Scientist: The methionine at the very tip of the chain stands out in this site on FlbD, a flagellar protein from Microbacteriaceae. Our binder is a 90-residue minibinder.

The target is: MISVTRLNGQRFAVNQDLIEQVREIPDTTLVLVDGTTYNITETYDQVSDLIDLAHARVLAAAYNLRAGTAEVIHTETTVAPGAPIRKGGLL

The starting binder is: HHEHEEEEEDEPAVRIAAIIAIINELIDEISDMISTLIKLMREAAKTDDEDDARRIRRKIRRIMRKIIKKIPLLILLIRLLIAAAAAASQ

The predicted pose of the binder on its target:
């Protein structure tokens, strides 16, 4: 759910995964998959950021739980990621 | 000027409560998407226009794919929460 603001200043929640279209004419209009529309005060870019943050919250929650038990990651041993065998190039 | 002093403590109880809130919100989102699917399925069954019916069925498939992607995330969050709660009680 993302929290947005009606033109009259009332805040409400909308399911970001049901938003089909975000239009600016000239106010931002959310068009939902069922044809419902909302005119809001947030800009297109603000809505885009809200949607991205809504999707990222799940991943951030997972990281927070793992961070309680995870150590600092530094064990990445970098060897040349190329193929270990080169036959075609006469090696 | 800004003062970004946030005494955010690493309290396990606060972190766990925030994740429960995210799980509950995800459940609410999935429930809302299912209600919308049922509405669209009824609309597709009522329409006589084949182009409109095809368009509605395309919307149904897109929402179904989004639900399918959310379910593994929900399961992962529930498993991580159960593990964290068990560790906190030890």
């Amino acid at each position: 759910m993302i929290s947005v603001t009606r033109l009259n200043g009332q805040r409400f929640a909308v399911n970001q995964d049901l938003i089909e279209q975000v239009r600016e004419i000239p106010d931002t209009t959310l068009v939902l998959v069922d044809g419902t529309t909302y005119n809001i005060t947030e800009t297109y870019d603000q809505v885009s950021d809200l949607i991205d943050l809504a999707h990222a919250r799940v991943l951030a929650a997972a990281y927070n739980l793992r961070a309680g038990t995870a150590e600092v990651i530094h064990t990445e041993t970098t060897v040349a990621p190329g193929a270990p065998i080169r036959k075609g190039g006469l090696l | 000027h800004h003062e970004h002093e946030e005494e955010e403590e690493d309290e396990p109880a606060v972190r766990i409560a925030a994740i429960i809130a995210i799980i509950n919100e995800l459940i609410d989102e999935i429930s809302d998407m299912i209600s919308t699917l049922i509405k669209l399925m009824r609309e597709a069954a009522k329409t006589d226009d084949e182009d409109d019916a095809r368009r509605i069925r395309r919307k149904i498939r897109r929402i179904m794919r989004k639900i399918i992607k959310k379910i593994p995330l929900l399961i992962l969050l529930i498993r991580l929460l159960i593990a964290a709660a068990a560790a906190a009680s030890q």

Colleague: Two binder helices lie across that methionine, M1, nearby loops and a target helix carrying R57 and L65. Structures and outcomes here are all model predictions, untested by experiment. Swaps are always in the binder, and residues like M1 are the target's unless we say otherwise.

Scientist: The first step is K to R at position 70, where lysine rests against D17 in a salt bridge. Is the interaction likely to be reinforced?

Colleague: No, likely undermined. Arginine keeps the bridge but loses the packing, and binder K39 loses its bridge to D34. Lysine may simply fit better.

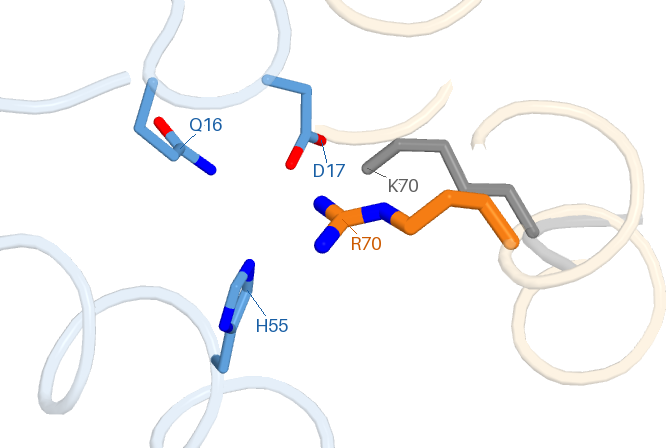
K to R at position 70 near Q16, D17 and H55, with the old side chain gray, the new orange and target residues blue. Each close-up shows one of several predicted models, with close polar atoms joined by dashes; the description keeps to bonds found in a majority of the models.

Scientist: Judge A to D at position 84, which grazes L65. Does predicted binding drop?

Colleague: No, it holds steady. Aspartate leans on L65, but a charge probably gains little from leucine.

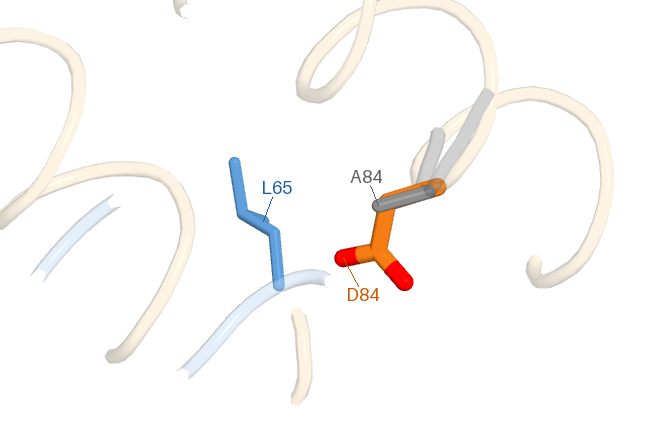
A to D at position 84, beside L65.

Scientist: Aspartate 32 of the binder brushes M1, N15 and L18. Would D to K at position 32 be preferred?

Colleague: No, the baseline is predicted to bind far better. The variant has no reliable placement. Perhaps positive charge is unwelcome near the target's amino terminus.

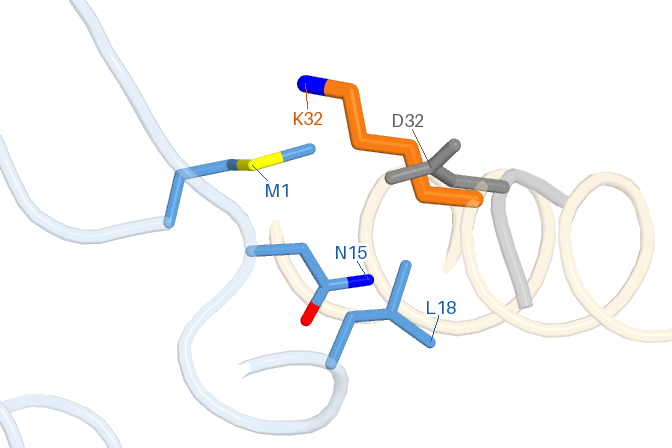
D to K at position 32, overlaid on the earlier pose near M1, N15 and L18.

Scientist: Does R to D at position 15, which skims N64, L65 and G68, give better affinity?

Colleague: No, predicted affinity is about equal. The pose shifts and aspartate makes no lasting contact, so the arginine seems dispensable.

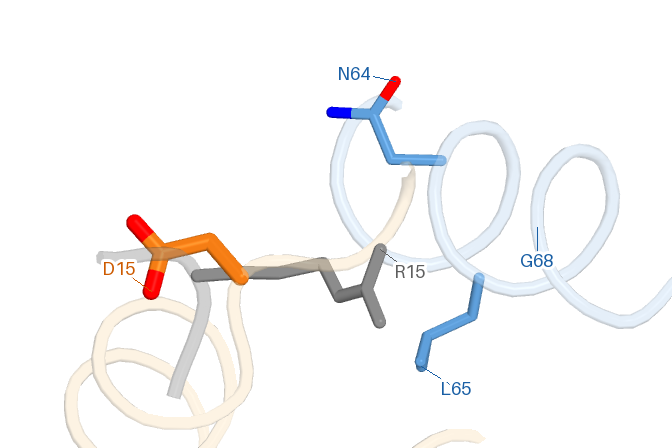
R to D at position 15, near N64, L65 and G68.

Scientist: Binder E25 packs against M1, hydrogen-bonds to its backbone and pairs with R57. Is E to K at position 25 likely to reinforce the interaction?

Colleague: No, likely undermined, and the pose becomes uncertain. Lysine cannot accept a hydrogen bond and would presumably repel R57.

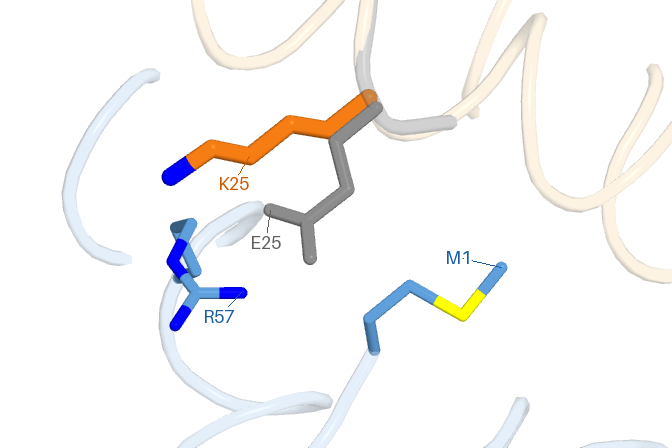
E to K at position 25, with M1 and R57.

Scientist: Judge I to E at position 19, where isoleucine sits on A61 and L65. Does predicted binding drop?

Colleague: No, it climbs, making this the baseline. Glutamate keeps that packing and hydrogen-bonds to N64, so its stem probably suits the nonpolar surface and its tip the polar edge. Binder I22 also gains A61 and binder L81 gains L65, though binder E25 loses its hydrogen bond to M1.

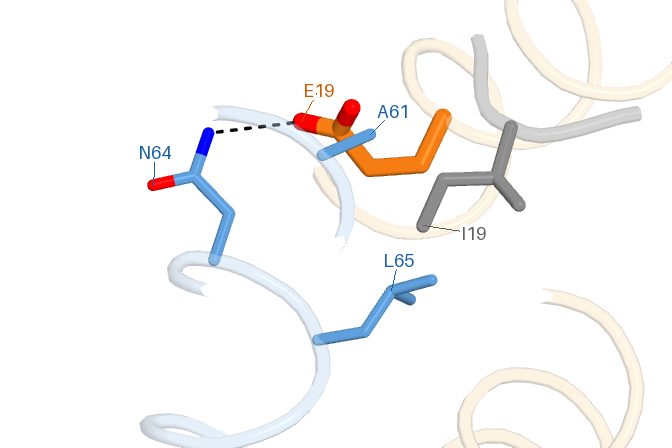
I to E at position 19, with A61, N64 and L65.

Scientist: Would L to F at position 77, which lies on A61 and A62, be preferred?

Colleague: No, the baseline is expected to bind far better. No convincing pose emerges. The helices probably meet too closely over those alanines to admit a ring.

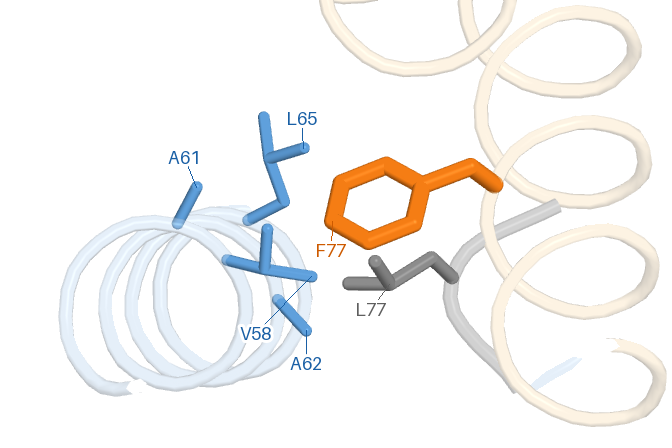
L to F at position 77, with V58, A61, A62 and L65.

Scientist: Does I to L at position 63, which touches L18 and V33, improve affinity?

Colleague: No, computed affinity is about equal. Leucine keeps L18 and lets go of V33, suggesting some freedom in shape here.

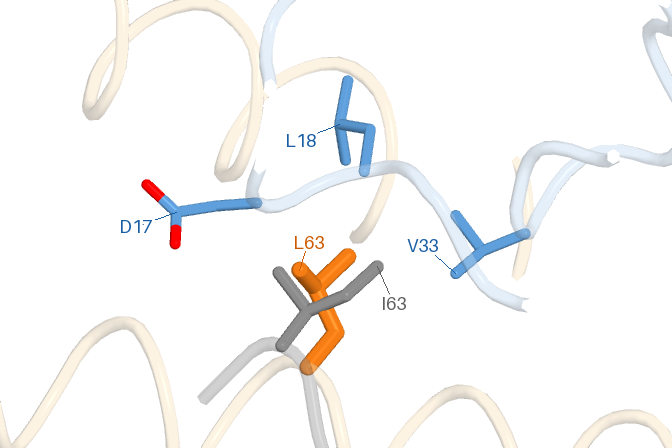
I to L at position 63, with D17, L18 and V33.

Scientist: Now take D to Q at position 32, where aspartate still brushes M1, N15 and L18. Is the interaction likely to be reinforced?

Colleague: Yes, likely reinforced, and this becomes the baseline. Glutamine brushes the same residues and binder I63 slips off L18, so contacts don't explain it. Given lysine's result, this spot may prefer a neutral side chain.

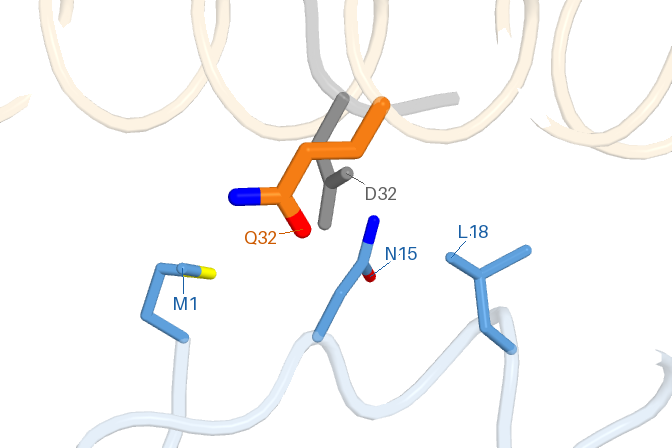
D to Q at position 32, with M1, N15 and L18.

Scientist: Judge R to H at position 15, E to M at position 29 and R to W at position 62 together. Binder R15 grazes G68, and binder R62 pairs with E20. Binder E29 touches M1 and N15, hydrogen-bonds to both and sits near D17. Does predicted binding drop?

Colleague: No, it climbs, and all three join the baseline. Histidine makes no stable contact. Methionine keeps the packing and its backbone bond to N15, without a like charge beside D17. Tryptophan spreads over L18, I19, E20 and V33, and binder L40 and K59 now pack against V33. Less repulsion and more buried surface may both help, but no swap can be credited alone.

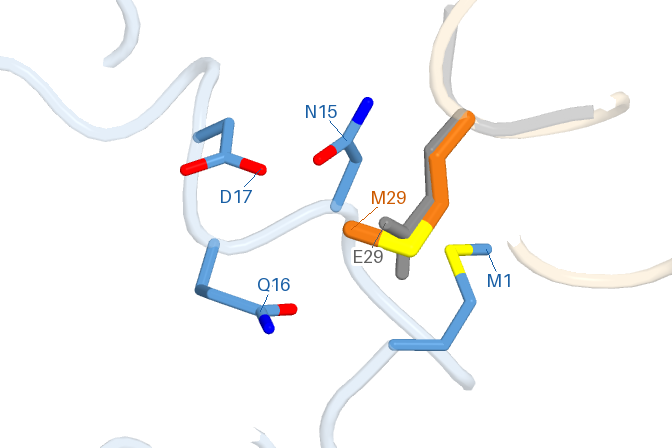
E to M at position 29, with M1, N15, Q16 and D17.

Scientist: Next come H to Q at position 15, I to E at position 22 and L to I at position 77. The histidine is free, the isoleucine covers V58 and A61, and the leucine meets A62. Would this variant be preferred?

Colleague: No, the baseline is predicted to bind better. Glutamine stays free and the new isoleucine keeps A62, while glutamate gives up V58 for a bridge to R57. Lost hydrophobic cover could be the cost, though the swaps aren't separated.

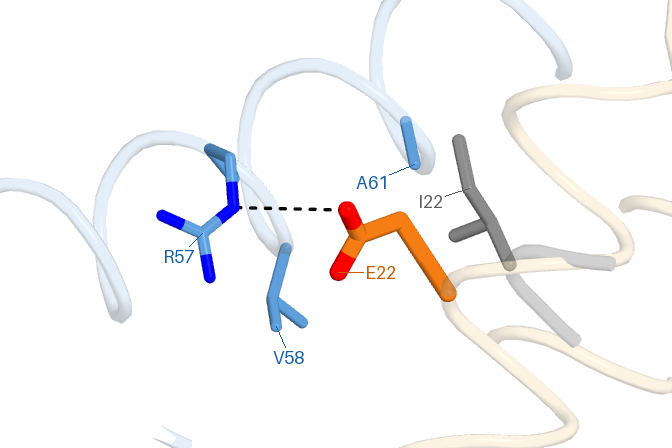
I to E at position 22, with R57, V58 and A61.

Scientist: Does P to L at position 12, which has no regular partner on the target, improve affinity?

Colleague: No, modelled affinity is about equal. Leucine finds no partner either. Binder I22 gains R57 while binder E25 loses its bridge there.

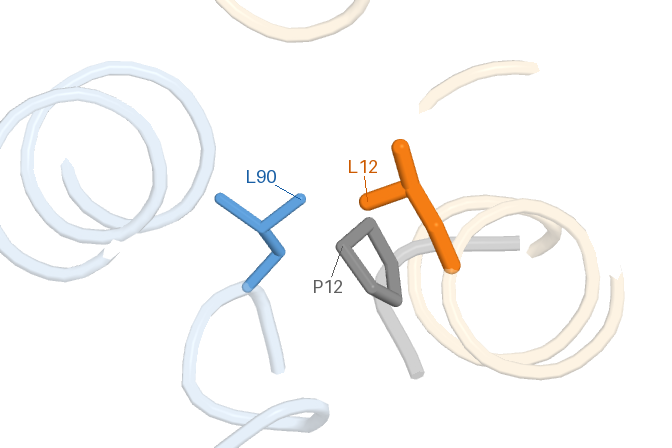
P to L at position 12, with L90.

Scientist: Take E to R at position 43, D to K at position 48 and K to D at position 69, none in steady contact. Is the interaction likely to be reinforced?

Colleague: No, likely left as is. Only the arginine engages, hydrogen-bonding to D34's backbone. That may be offset as binder K59 loses its hydrogen bond to V33 and binder K66 its bridge to D17.

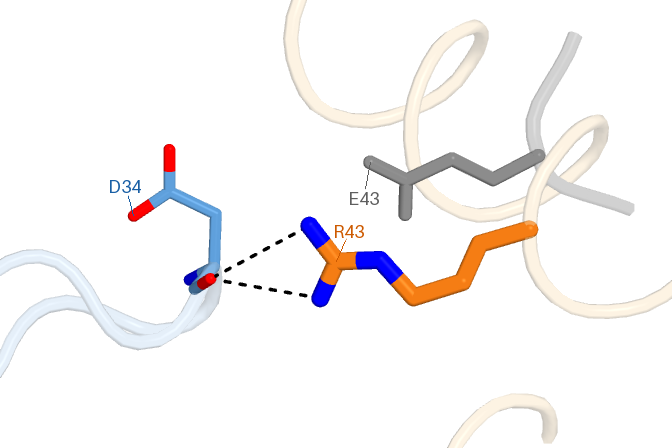
E to R at position 43, with D34.

Scientist: Judge E to A at position 8, in a loop clear of the target. Does predicted binding drop?

Colleague: No, it holds steady. Alanine is apparently just as remote.

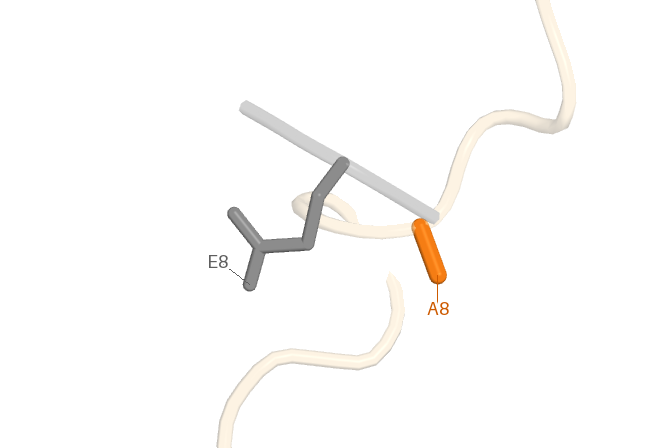
E to A at position 8, with no target residue close enough to draw.

Scientist: Would E to L at position 5, also in a loop off the interface, be preferred?

Colleague: No, neither is expected to bind better. Leucine stays out of contact, and binder E25's bridge to R57 again lapses without evident cost.

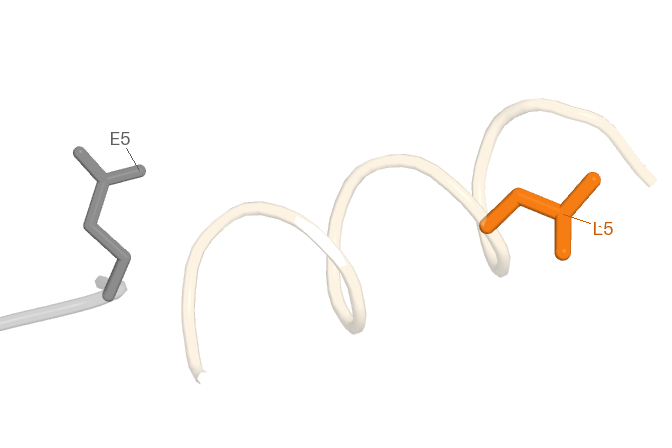
E to L at position 5, with no target residue nearby.

Scientist: Does E to W at position 25 improve affinity? The glutamate there holds M1 and R57.

Colleague: No, predicted affinity is far poorer. Tryptophan moves onto A54 and V58, abandoning both partners, and binder L40 leaves V33. Like lysine, it probably cannot replace the acid's fit between M1 and R57.

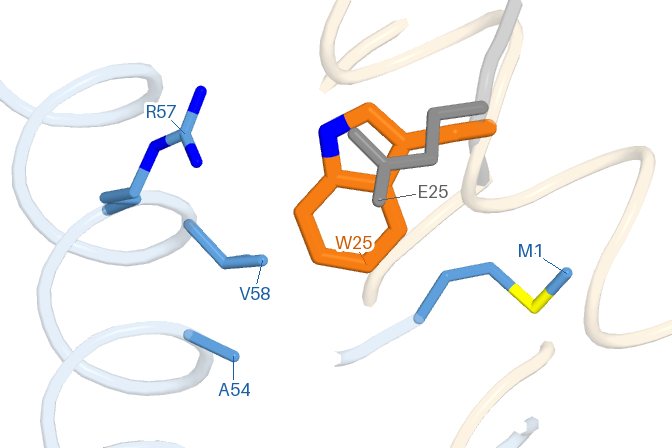
E to W at position 25, with M1, A54, R57 and V58.

Scientist: Is K to G at position 69, which makes no lasting contact, likely to reinforce the interaction?

Colleague: No, likely left as is. Glycine makes none either. It can loosen a helix, and binder I63 does lose L18, but no penalty shows.

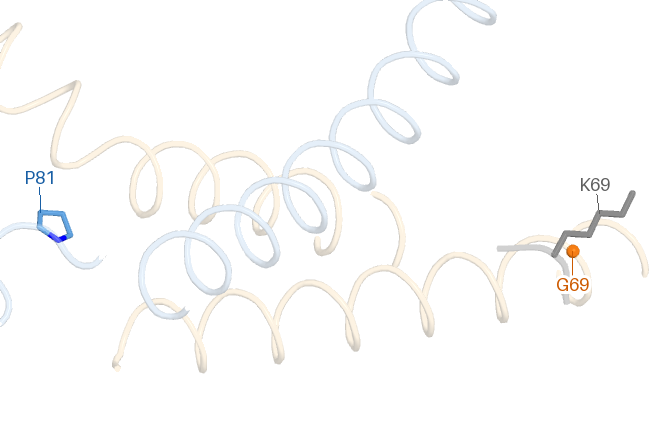
K to G at position 69, with P81.

Scientist: Judge D to V at position 28, I to V at position 63 and A to R at position 83. The originals respectively graze M1, rest on L18 and graze T69. Does predicted binding drop?

Colleague: No, it holds steady. Positions 28 and 83 lose touch, and 63 switches to V33. Binder Q32 gains a hydrogen bond to N15, perhaps balancing losses elsewhere at M1, D17 and V33.

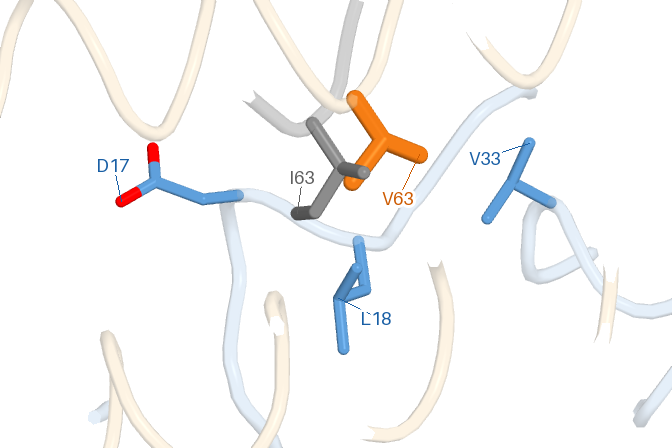
I to V at position 63, with D17, L18 and V33.

Scientist: Would A to M at position 83, at the edge by T69, be preferred?

Colleague: No, neither is predicted to bind better. Methionine also only skims T69, so its length probably buries little.

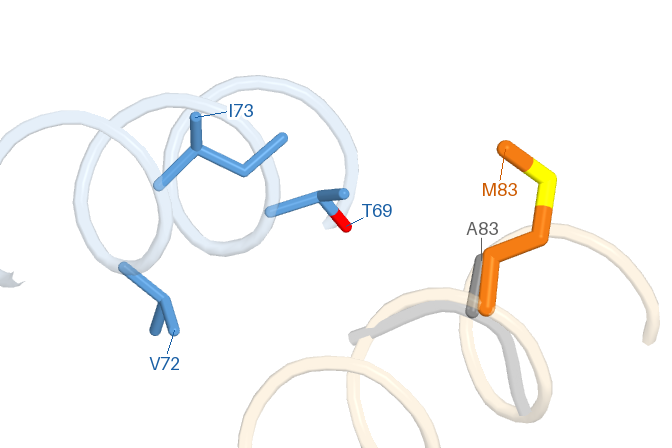
A to M at position 83, with T69, V72 and I73.

Scientist: Which design comes out best overall?

Colleague: The one carrying binder H15, E19, M29, Q32 and W62. Its modelled interface is confident, and it is predicted to bind far better than the start.

Its sequence is: HHEHEEEEEDEPAVHIAAEIAIINELIDMISQMISTLIKLMREAAKTDDEDDARRIRRKIRWIMRKIIKKIPLLILLIRLLIAAAAAASQ

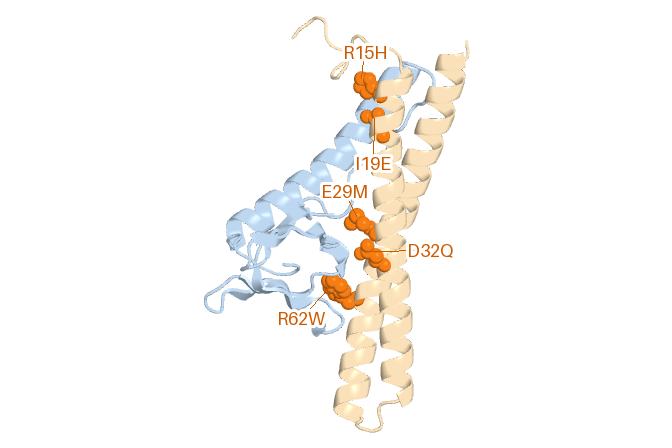
The final complex, with the target pale blue, the binder pale orange and changed side chains as orange spheres.

Scientist: So what does this target want?

Colleague: The predictions favor aliphatic side chains at binder positions 22, 73, 77, 80 and 81, covering the target helix from V58 to L65. They favor glutamate at 19 to reach N64, glutamate at 25 between M1 and R57, and neutral glutamine at 32. Methionine at 29 and tryptophan at 62 are favored as part of a group, with the tryptophan joining positions 33, 36, 40 and 63 over L18 and V33. Binder lysines at 39, 59, 66 and 70 pair with D34, E20 and D17.

They argue against lysine at 25 or 32, tryptophan at 25, phenylalanine at 77, arginine at 70 and, less certainly, glutamate at 22. Swaps at the rim or away from the interface mostly leave predicted binding unchanged.